A phenylalanine on one of the target's loops lies at the edge of this binding site, offering its ring beside a stretch of polar and acidic side chains. The target is Immunity protein 50 of a polymorphic toxin system from Streptomyces, possibly a single domain of it, and the binder is a nanobody.

Target sequence: MELINLSDEEQGVVVRILRGGKFGEQPEYDFLEAEIIVSSHFAQGRLDLSISGYDLEVWRALLVSLSSGRSVTWLESGRSPRLIVNPEGDSGCAEISVYDAPVSQIEVTVPVSIDANWISRHRSKLDAIEREFPLI

Starting nanobody: QVQLVESGGGLVQAGGSLRLSCAASGYTLKHRPVGWYRQAPGKERELVAGISGGGDKTYYADSVKGRFTISRDNAKNTVYLQMNSLKPEDTAVYYCAAGAYYASEGNYWGQGTQVTVSS

Predicted complex (target, then binder):
């Protein structure tokens, strides 16, 4: 299931949920295993990721900030990949950066075209993930 | 370098109490799920208690419900396991575990702390 899809016809960044994980035998999940995929005609990359319920709450709040045109950074824990989303005002474009720190320290920035409904689509994706993967 | 260190184990009589600590360095616990596990000799490791990364929700194995309490102190970057009404069956090495942000790294584990409950 896609949590994030910031792509156009040329290139993009996708965050996909692969499965839920549990420490024990309780019905709810403790975390989600995911991947970040960067795709373009020139380059492709993949990072694995473990997402907590807190990380999803932060993403929901960041969607509000993005709707007001502010740049956001998701996953600022110091030992995690980071996703940076920078809307370029009303230009119909955004820059999406993926930073693999502290491991490789490589940063990839992908410009993408966005439409007027992208925030509402991502809120719907987040709602669907929370229904499919109930987190503690 | 990530390090989890358990402490607070020891020998205690049945009915007694202990508080275990799991202190982290090189890793921030406050936004991550953390679990306490135990392993008795000749048995598989089992989850005892867990605490969520968001909202600090907790859950317990049936064998310890009402007796054990997991908690988090974010200022000290530490997770606790308060163990009350201890039984000889609680004798085990106790481990804490926390999930890495890279799913392929799995969990970080401590070295464990021995708890021995005598009758």
């Amino acid at each position: 299931m896609e949590l994030i899809n910031l792509s156009d016809e040329e290139q993009g960044v996708v965050v996909r949920i692969l499965r839920g994980g549990k420490f024990g035998e309780q019905p709810e999940y403790d975390f989600l295993e995911a991947e970040i995929i960067v795709s373009s005609h020139f380059a492709q990359g993949r990072l694995d990721l473990s997402i907590s319920g807190y990380d999803l709450e932060v993403w929901r709040a960041l969607l509000v900030s993005l709707s007001s045109g502010r740049s956001v950074t998701w996953l600022e824990s110091g030992r995690s990949p980071r996703l940076i989303v920078n809307p370029e005002g009303d230009s119909g474009c955004a820059e999406i950066s993926v930073y693999d720190a502290p491991v490789s320290q490589i940063e990839v920035t992908v410009p993408v075209s966005i439409d007027a409904n992208w925030i509402s689509r991502h809120r719907s994706k987040l709602d669907a993930i929370e229904r499919e993967f109930p987190l503690i | 370098q990530v390090q989890l260190v358990e402490s607070g184990g020891g020998l205690v009589q049945a009915g007694g109490s202990l508080r275990l600590s799991c202190a982290a360095s090189g890793y921030t616990l406050k936004h991550r799920p953390v679990g306490w596990y135990r392993q008795a000799p000749g048995k598989e490791r089992e989850l005892v208690a867990g605490i969520s990364g968001g909202g600090d929700k907790t859950y317990y194995a049936d064998s310890v419900k009402g007796r054990f309490t997991i908690s988090r102190d974010n200022a000290k970057n530490t997770v606790y396991l308060q163990m009350n009404s201890l039984k000889p069956e609680d004798t085990a090495v106790y481990y804490c575990a926390a999930g890495a942000y890279y799913a392929s790294e799995g969990n970080y584990w401590g070295q464990g702390t021995q708890v021995t409950v005598s009758s």

All structures here are models, and every effect on binding is a computed estimate that no experiment has tested. Residues are numbered sequentially along each chain, without an antibody numbering scheme.

That phenylalanine is the target's Phe23, which meets the binder's Pro33, Tyr37 and Leu47. The binder's CDR3 loop runs along the target strand bearing Asp48 and Ser50, with CDR1 near the helical Tyr54 and Asp55, and CDR2 near the terminal Ile136. Each step edits the baseline, the best design so far.

In terms of predicted binding, Gly26→Arg + Ser52→Asp + Tyr102→Leu is a large step backward. In the baseline, CDR1's Gly26 grazes the target's Arg79, CDR2's Ser52 rests on Ile136, and CDR3's Tyr102 is wedged against a target loop. The variant yields no reliable complex, and the blame cannot be divided among its edits.

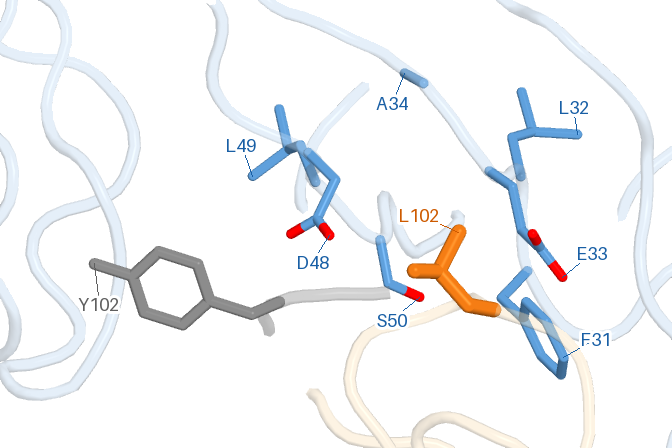
Tyr102→Leu, overlaid on the baseline complex near the target's Phe31, Glu33 and Asp48, with the old side chain gray, the new one orange and target residues blue. Dashes in these pictures mark polar contacts in a single prediction; only those that persist from model to model count as bonds in the text.

If the binder is edited by Tyr102→Asn alone, it is expected to bind far less strongly. The tyrosine lies against the target's Ser80, Pro81 and Val103 and hydrogen-bonds to Asp100 and the backbone of Ala101. With asparagine, no convincing placement emerges. It is polar too, but probably too short to cover that surface and reach those partners.

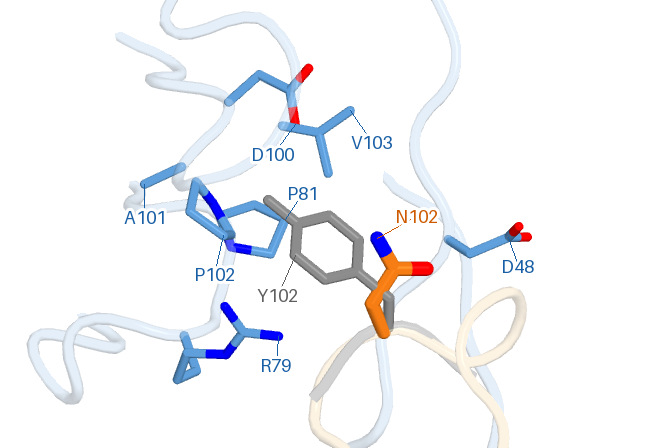
Tyr102→Asn beside the target's Pro81, Asp100, Ala101 and Val103.

Relative to the baseline, Ser52→Arg makes the modeled interaction weaker. The arginine keeps the contact with the target's Ile136, adding a hydrogen bond to its backbone and a salt bridge to Glu57. However, the binder's Tyr59 lets go of the target's Asp30, and Pro33 leaves Phe31. The new bonds may come at the price of a poorer fit next door.

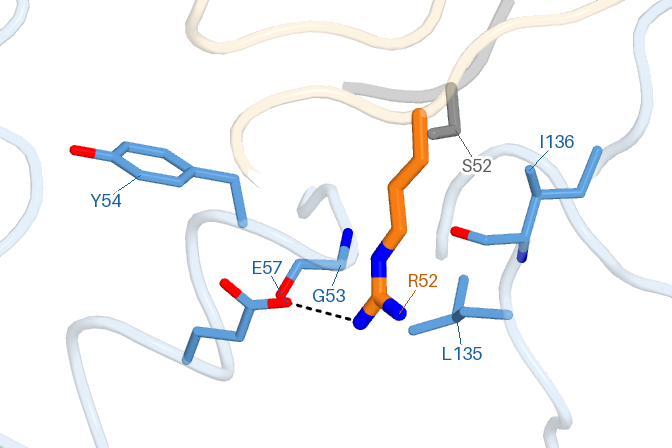
Ser52→Arg with the target's Tyr54, Glu57 and Ile136.

For predicted binding, Lys57→Tyr is an improvement, and it enters the baseline. Both side chains at this CDR2 position lean on the target's Ile136, so the local contacts explain little. Farther away, the binder's His31 gains a hydrogen bond to Ser77 and Tyr101 gains one to Asp55, while some contacts with the target's Phe23, Gly24 and Phe31 lapse. The benefit may reflect a small resettling of the whole binder.

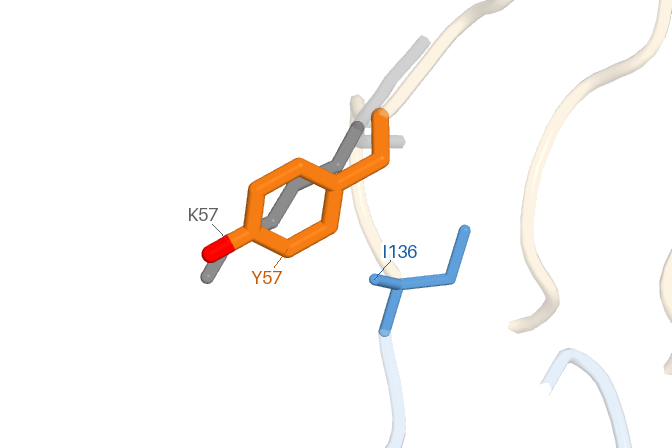
Lys57→Tyr next to the target's Ile136.

With Arg32→Gln, the binder is expected to hold the target much less strongly. This CDR1 arginine hydrogen-bonds to the target's Ser50 and forms a salt bridge with Asp55, whereas the glutamine variant has no dependable bound model. A neutral amide cannot replace the charge pairing, which may matter given this baseline's other residues.

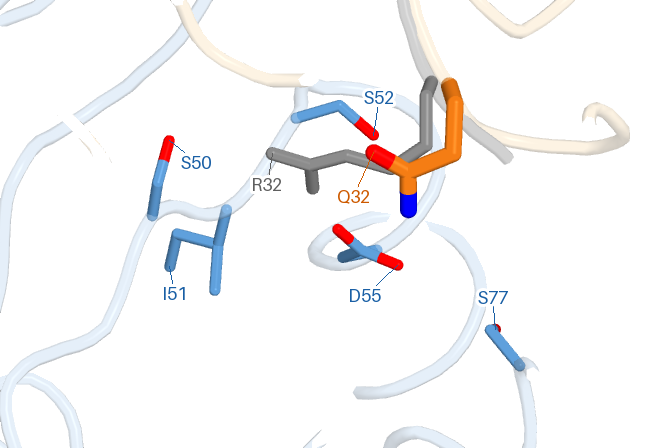
Arg32→Gln, overlaid on the baseline complex near the target's Ser50, Ser52 and Asp55.

Compared with the baseline, Tyr102→Ser weakens the computed interaction. The binder settles into a different orientation, and the serine finds no lasting partner to replace the tyrosine's contacts with the target's Arg79, Ser80, Pro81, Asp100, Ala101 and Val103. A hydroxyl seems of little use here without the ring that carries it into place.

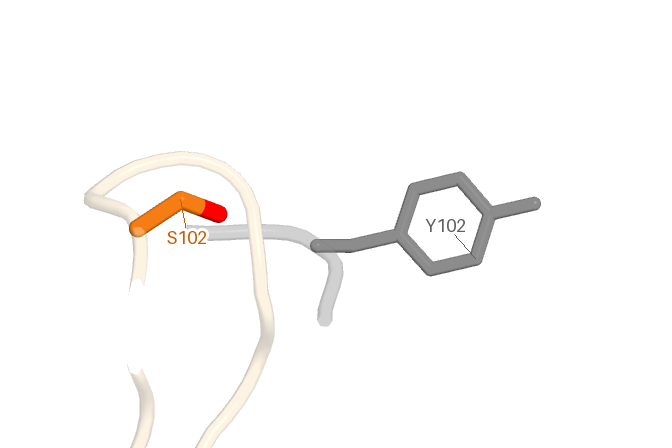
Tyr102→Ser, with the earlier binder overlaid on the variant's model and no target residue near enough to draw.

In terms of predicted binding, Gly99→Arg is a step forward and is carried into the baseline. The CDR3 glycine only brushes the target's Phe23. Arginine lies against Phe23 and Phe31, forms a salt bridge with Glu33 and hydrogen-bonds to Ser50. It appears to fill an unused space, with a hydrocarbon stem suited to the rings and a positive tip suited to the acid. That evidently outweighs losses elsewhere, including the link from the binder's His31 to Ser77.

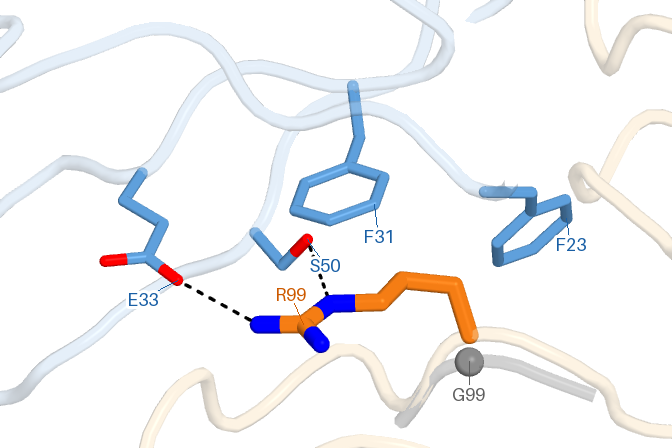
Gly99→Arg among the target's Phe23, Phe31, Glu33 and Ser50.

If the binder takes Tyr101→Asp, it is predicted to bind far less strongly. This CDR3 tyrosine pairs backbone to backbone with the target's Ser50, hydrogen-bonds to Asp55, and touches Leu75, Ser77 and Ser80. The aspartate makes no consistent contact, and the binder docks differently. Losing the ring is a likely cause, perhaps compounded by bringing negative charge toward Asp55.

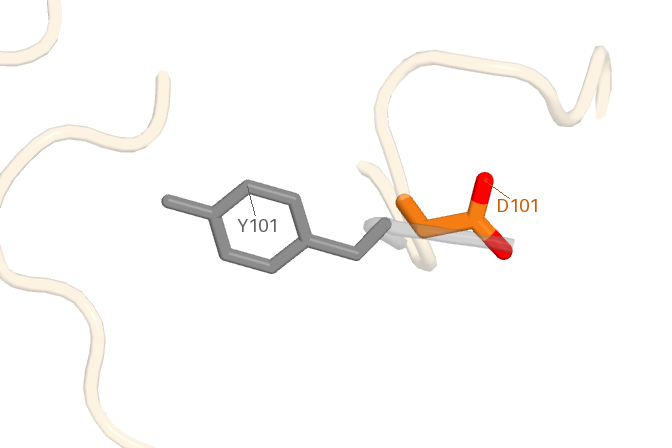
Tyr101→Asp, with the earlier binder overlaid on the variant's model and no target residue within drawing range.

Relative to the baseline, Tyr101→Trp makes the modeled interaction weaker. Tryptophan preserves the backbone pairing and the packing, and also reaches the target's Arg79, but the hydrogen bond to Asp55 disappears. The binder's neighboring Tyr102 also slips off Arg79 and Ser80. The larger ring may crowd its neighbor while lacking a well-placed hydroxyl.

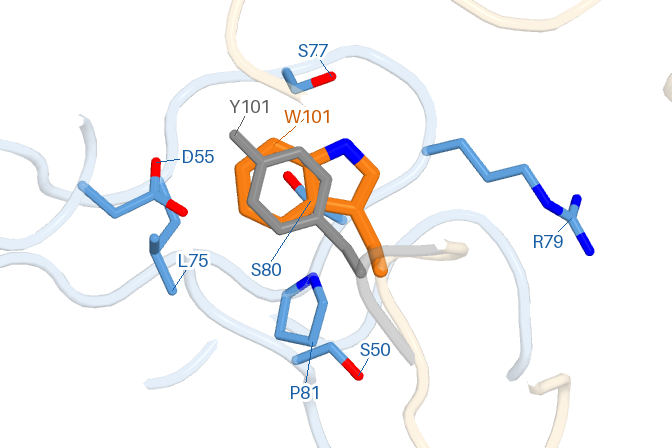
Tyr101→Trp with the target's Ser50, Asp55, Leu75 and Arg79.

For predicted binding, His31→Arg + Tyr57→Lys + Tyr101→Asp is a step backward. In CDR1, Arg31 keeps the histidine's contacts with the target's Ser52 and Tyr54, and adds packing on Leu75 and a salt bridge to Asp55. Lys57 still meets Ile136. Asp101 this time retains the backbone pairing with Ser50, though it loses Asp55, Leu75 and Ser77. The setback is smaller than with Tyr101→Asp alone, possibly because Arg31 takes over some of the tyrosine's partners, but the return to lysine could also contribute.

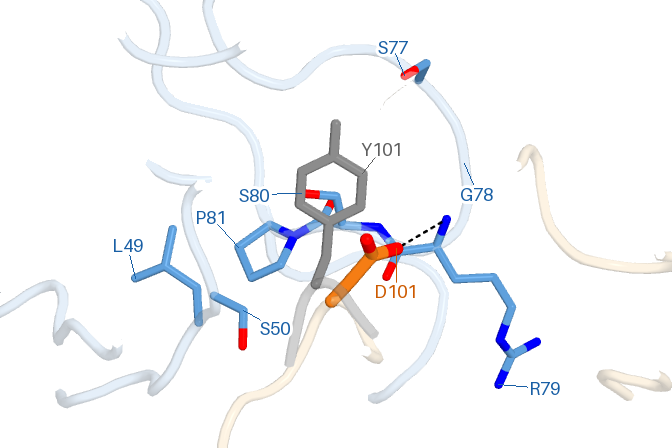
Tyr101→Asp, from the combined variant, near the target's Ser50, Arg79 and Ser80.

With Arg99→Tyr, the binder is expected to bind much less strongly. Tyrosine still lies against the target's Phe23 and Phe31, but the salt bridge to Glu33 becomes an ordinary hydrogen bond, and the bond to Ser50 gives way to simple packing. The binder's Tyr108 also loses its hydrogen bond to Arg79. Filling the space seems insufficient without arginine's charge and flexibility.

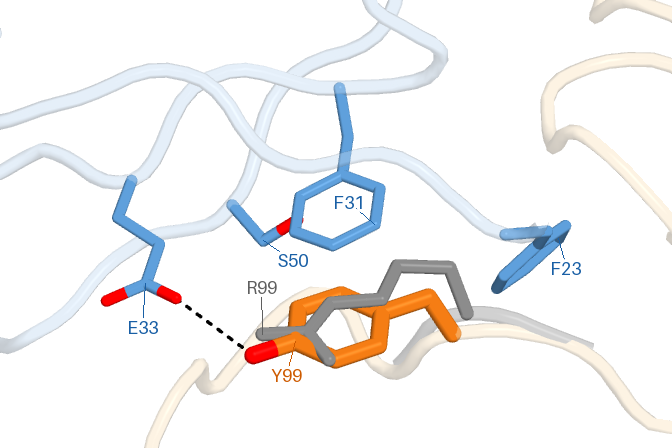
Arg99→Tyr among the target's Phe23, Phe31, Glu33 and Ser50.

Relative to the baseline, His31→Tyr + Arg32→Gln + Tyr57→Lys makes the predicted interaction stronger, and all three edits are kept. Tyr31 retains the backbone hydrogen bond to the target's Ser52 and the packing on Tyr54, and extends to Ser77. Gln32 gives up the Asp55 salt bridge but still bonds to the backbone of Ser50, while Lys57 stays on Ile136.

No single edit can take the credit. Notice, though, that Arg32→Gln was very costly on its own in an earlier baseline. Perhaps Arg99, which now supplies positive charge near the target's Ser50, or the broader ring of Tyr31 makes the old arginine dispensable.

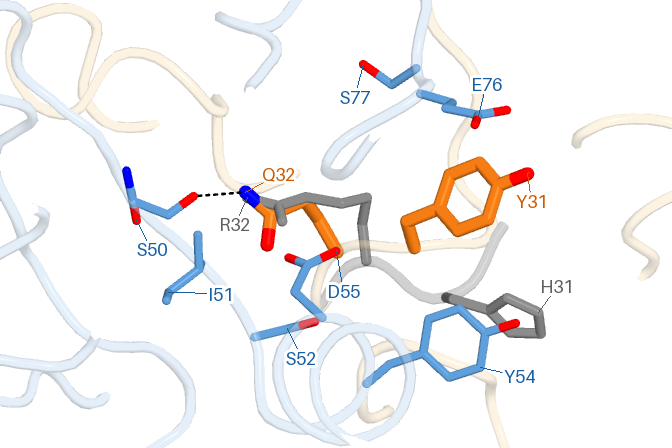
His31→Tyr + Arg32→Gln beside the target's Ser50, Ser52, Tyr54, Asp55 and Ser77.

In terms of predicted binding, Val34→Ile + Ser52→Val + Tyr59→Asn is a large step backward. CDR1's Val34 only skims the target's Phe23, and isoleucine makes no lasting contact. Val52 sits more closely on Ile136 than serine does. In CDR2, Asn59 keeps Ile136 but loses the tyrosine's packing on Gln26 and Asp30 and its hydrogen bond to Asp30. That loss is a plausible cause, although it is not tested alone.

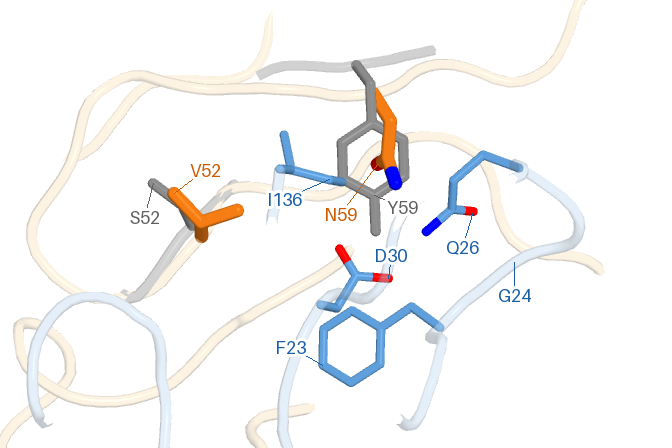
Tyr59→Asn + Ser52→Val with the target's Gln26, Asp30 and Ile136.

If the binder is edited by Gly54→Val + Arg99→His + Tyr102→Met, it is expected to bind far less strongly. CDR2's Gly54 has only a glancing contact with the target's Tyr54, but Arg99 holds the salt bridge to Glu33, and Tyr102 bonds to Asp100 and Ala101. The variant gives no trustworthy complex. Either CDR3 edit might explain this, and an effect of the valine cannot be excluded.

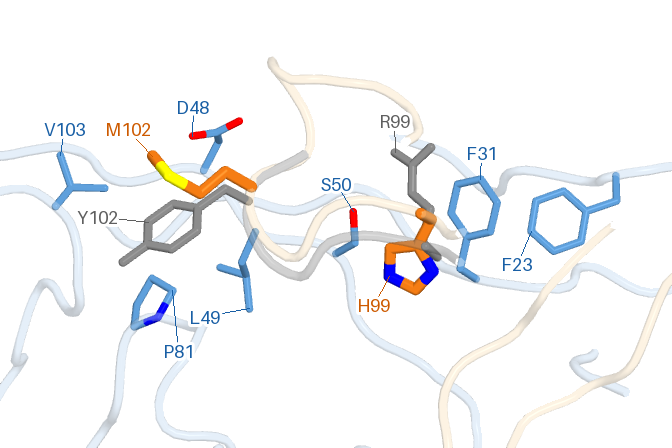
Tyr102→Met + Arg99→His near the target's Phe23, Phe31, Pro81 and Val103.

Compared with the baseline, Tyr101→Ile makes the computed interaction much weaker. Isoleucine keeps the backbone pairing with the target's Ser50 and the contact with Ser80, but no longer reaches Asp55 or Ser77. The binder's Gln32 and Tyr108 also lose their hydrogen bonds to Ser50 and Arg79. A short, branched hydrophobe appears unable to span this partly polar surface.

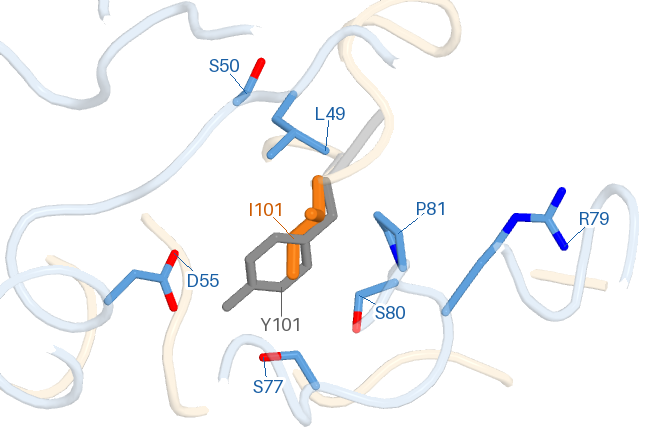
Tyr101→Ile with the target's Ser50, Asp55, Ser77 and Ser80.

The best design overall is the one produced by His31→Tyr + Arg32→Gln + Tyr57→Lys. Since position 57 is back to lysine, it differs from the start by His31→Tyr + Arg32→Gln + Gly99→Arg. Its interface is modeled with confidence, and its predicted binding is far better than the starting nanobody's.

Final nanobody: QVQLVESGGGLVQAGGSLRLSCAASGYTLKYQPVGWYRQAPGKERELVAGISGGGDKTYYADSVKGRFTISRDNAKNTVYLQMNSLKPEDTAVYYCAARAYYASEGNYWGQGTQVTVSS

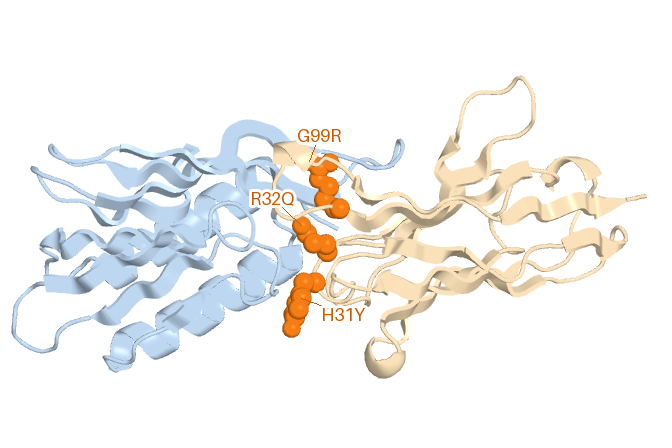
The final complex, with the target pale blue, the binder pale orange and the side chains that differ from the start as orange spheres.

The predictions favor an interface carried by CDR3. Binder position 99 wants a long, positive side chain that crosses the target's Phe23 and Phe31 to reach Glu33. Positions 101 and 102 each want tyrosine, whose ring covers surface while its hydroxyl can reach an aspartate, the target's Asp55 and Asp100 respectively. The binder's Ala103 and Ser104 continue the contact along the target's Asp48.

Around this core, the models favor keeping the binder's Tyr59 on the target's Asp30, and Pro33 and Leu47 on Phe23. Tyr31 and Gln32 do well together alongside Arg99, while position 57 accepts lysine or tyrosine depending on its surroundings. The predictions argue against shorter side chains at 101 or 102, acid or tryptophan at 101, a neutral ring at 99, and arginine at 52, where a new salt bridge comes with the loss of established contacts nearby.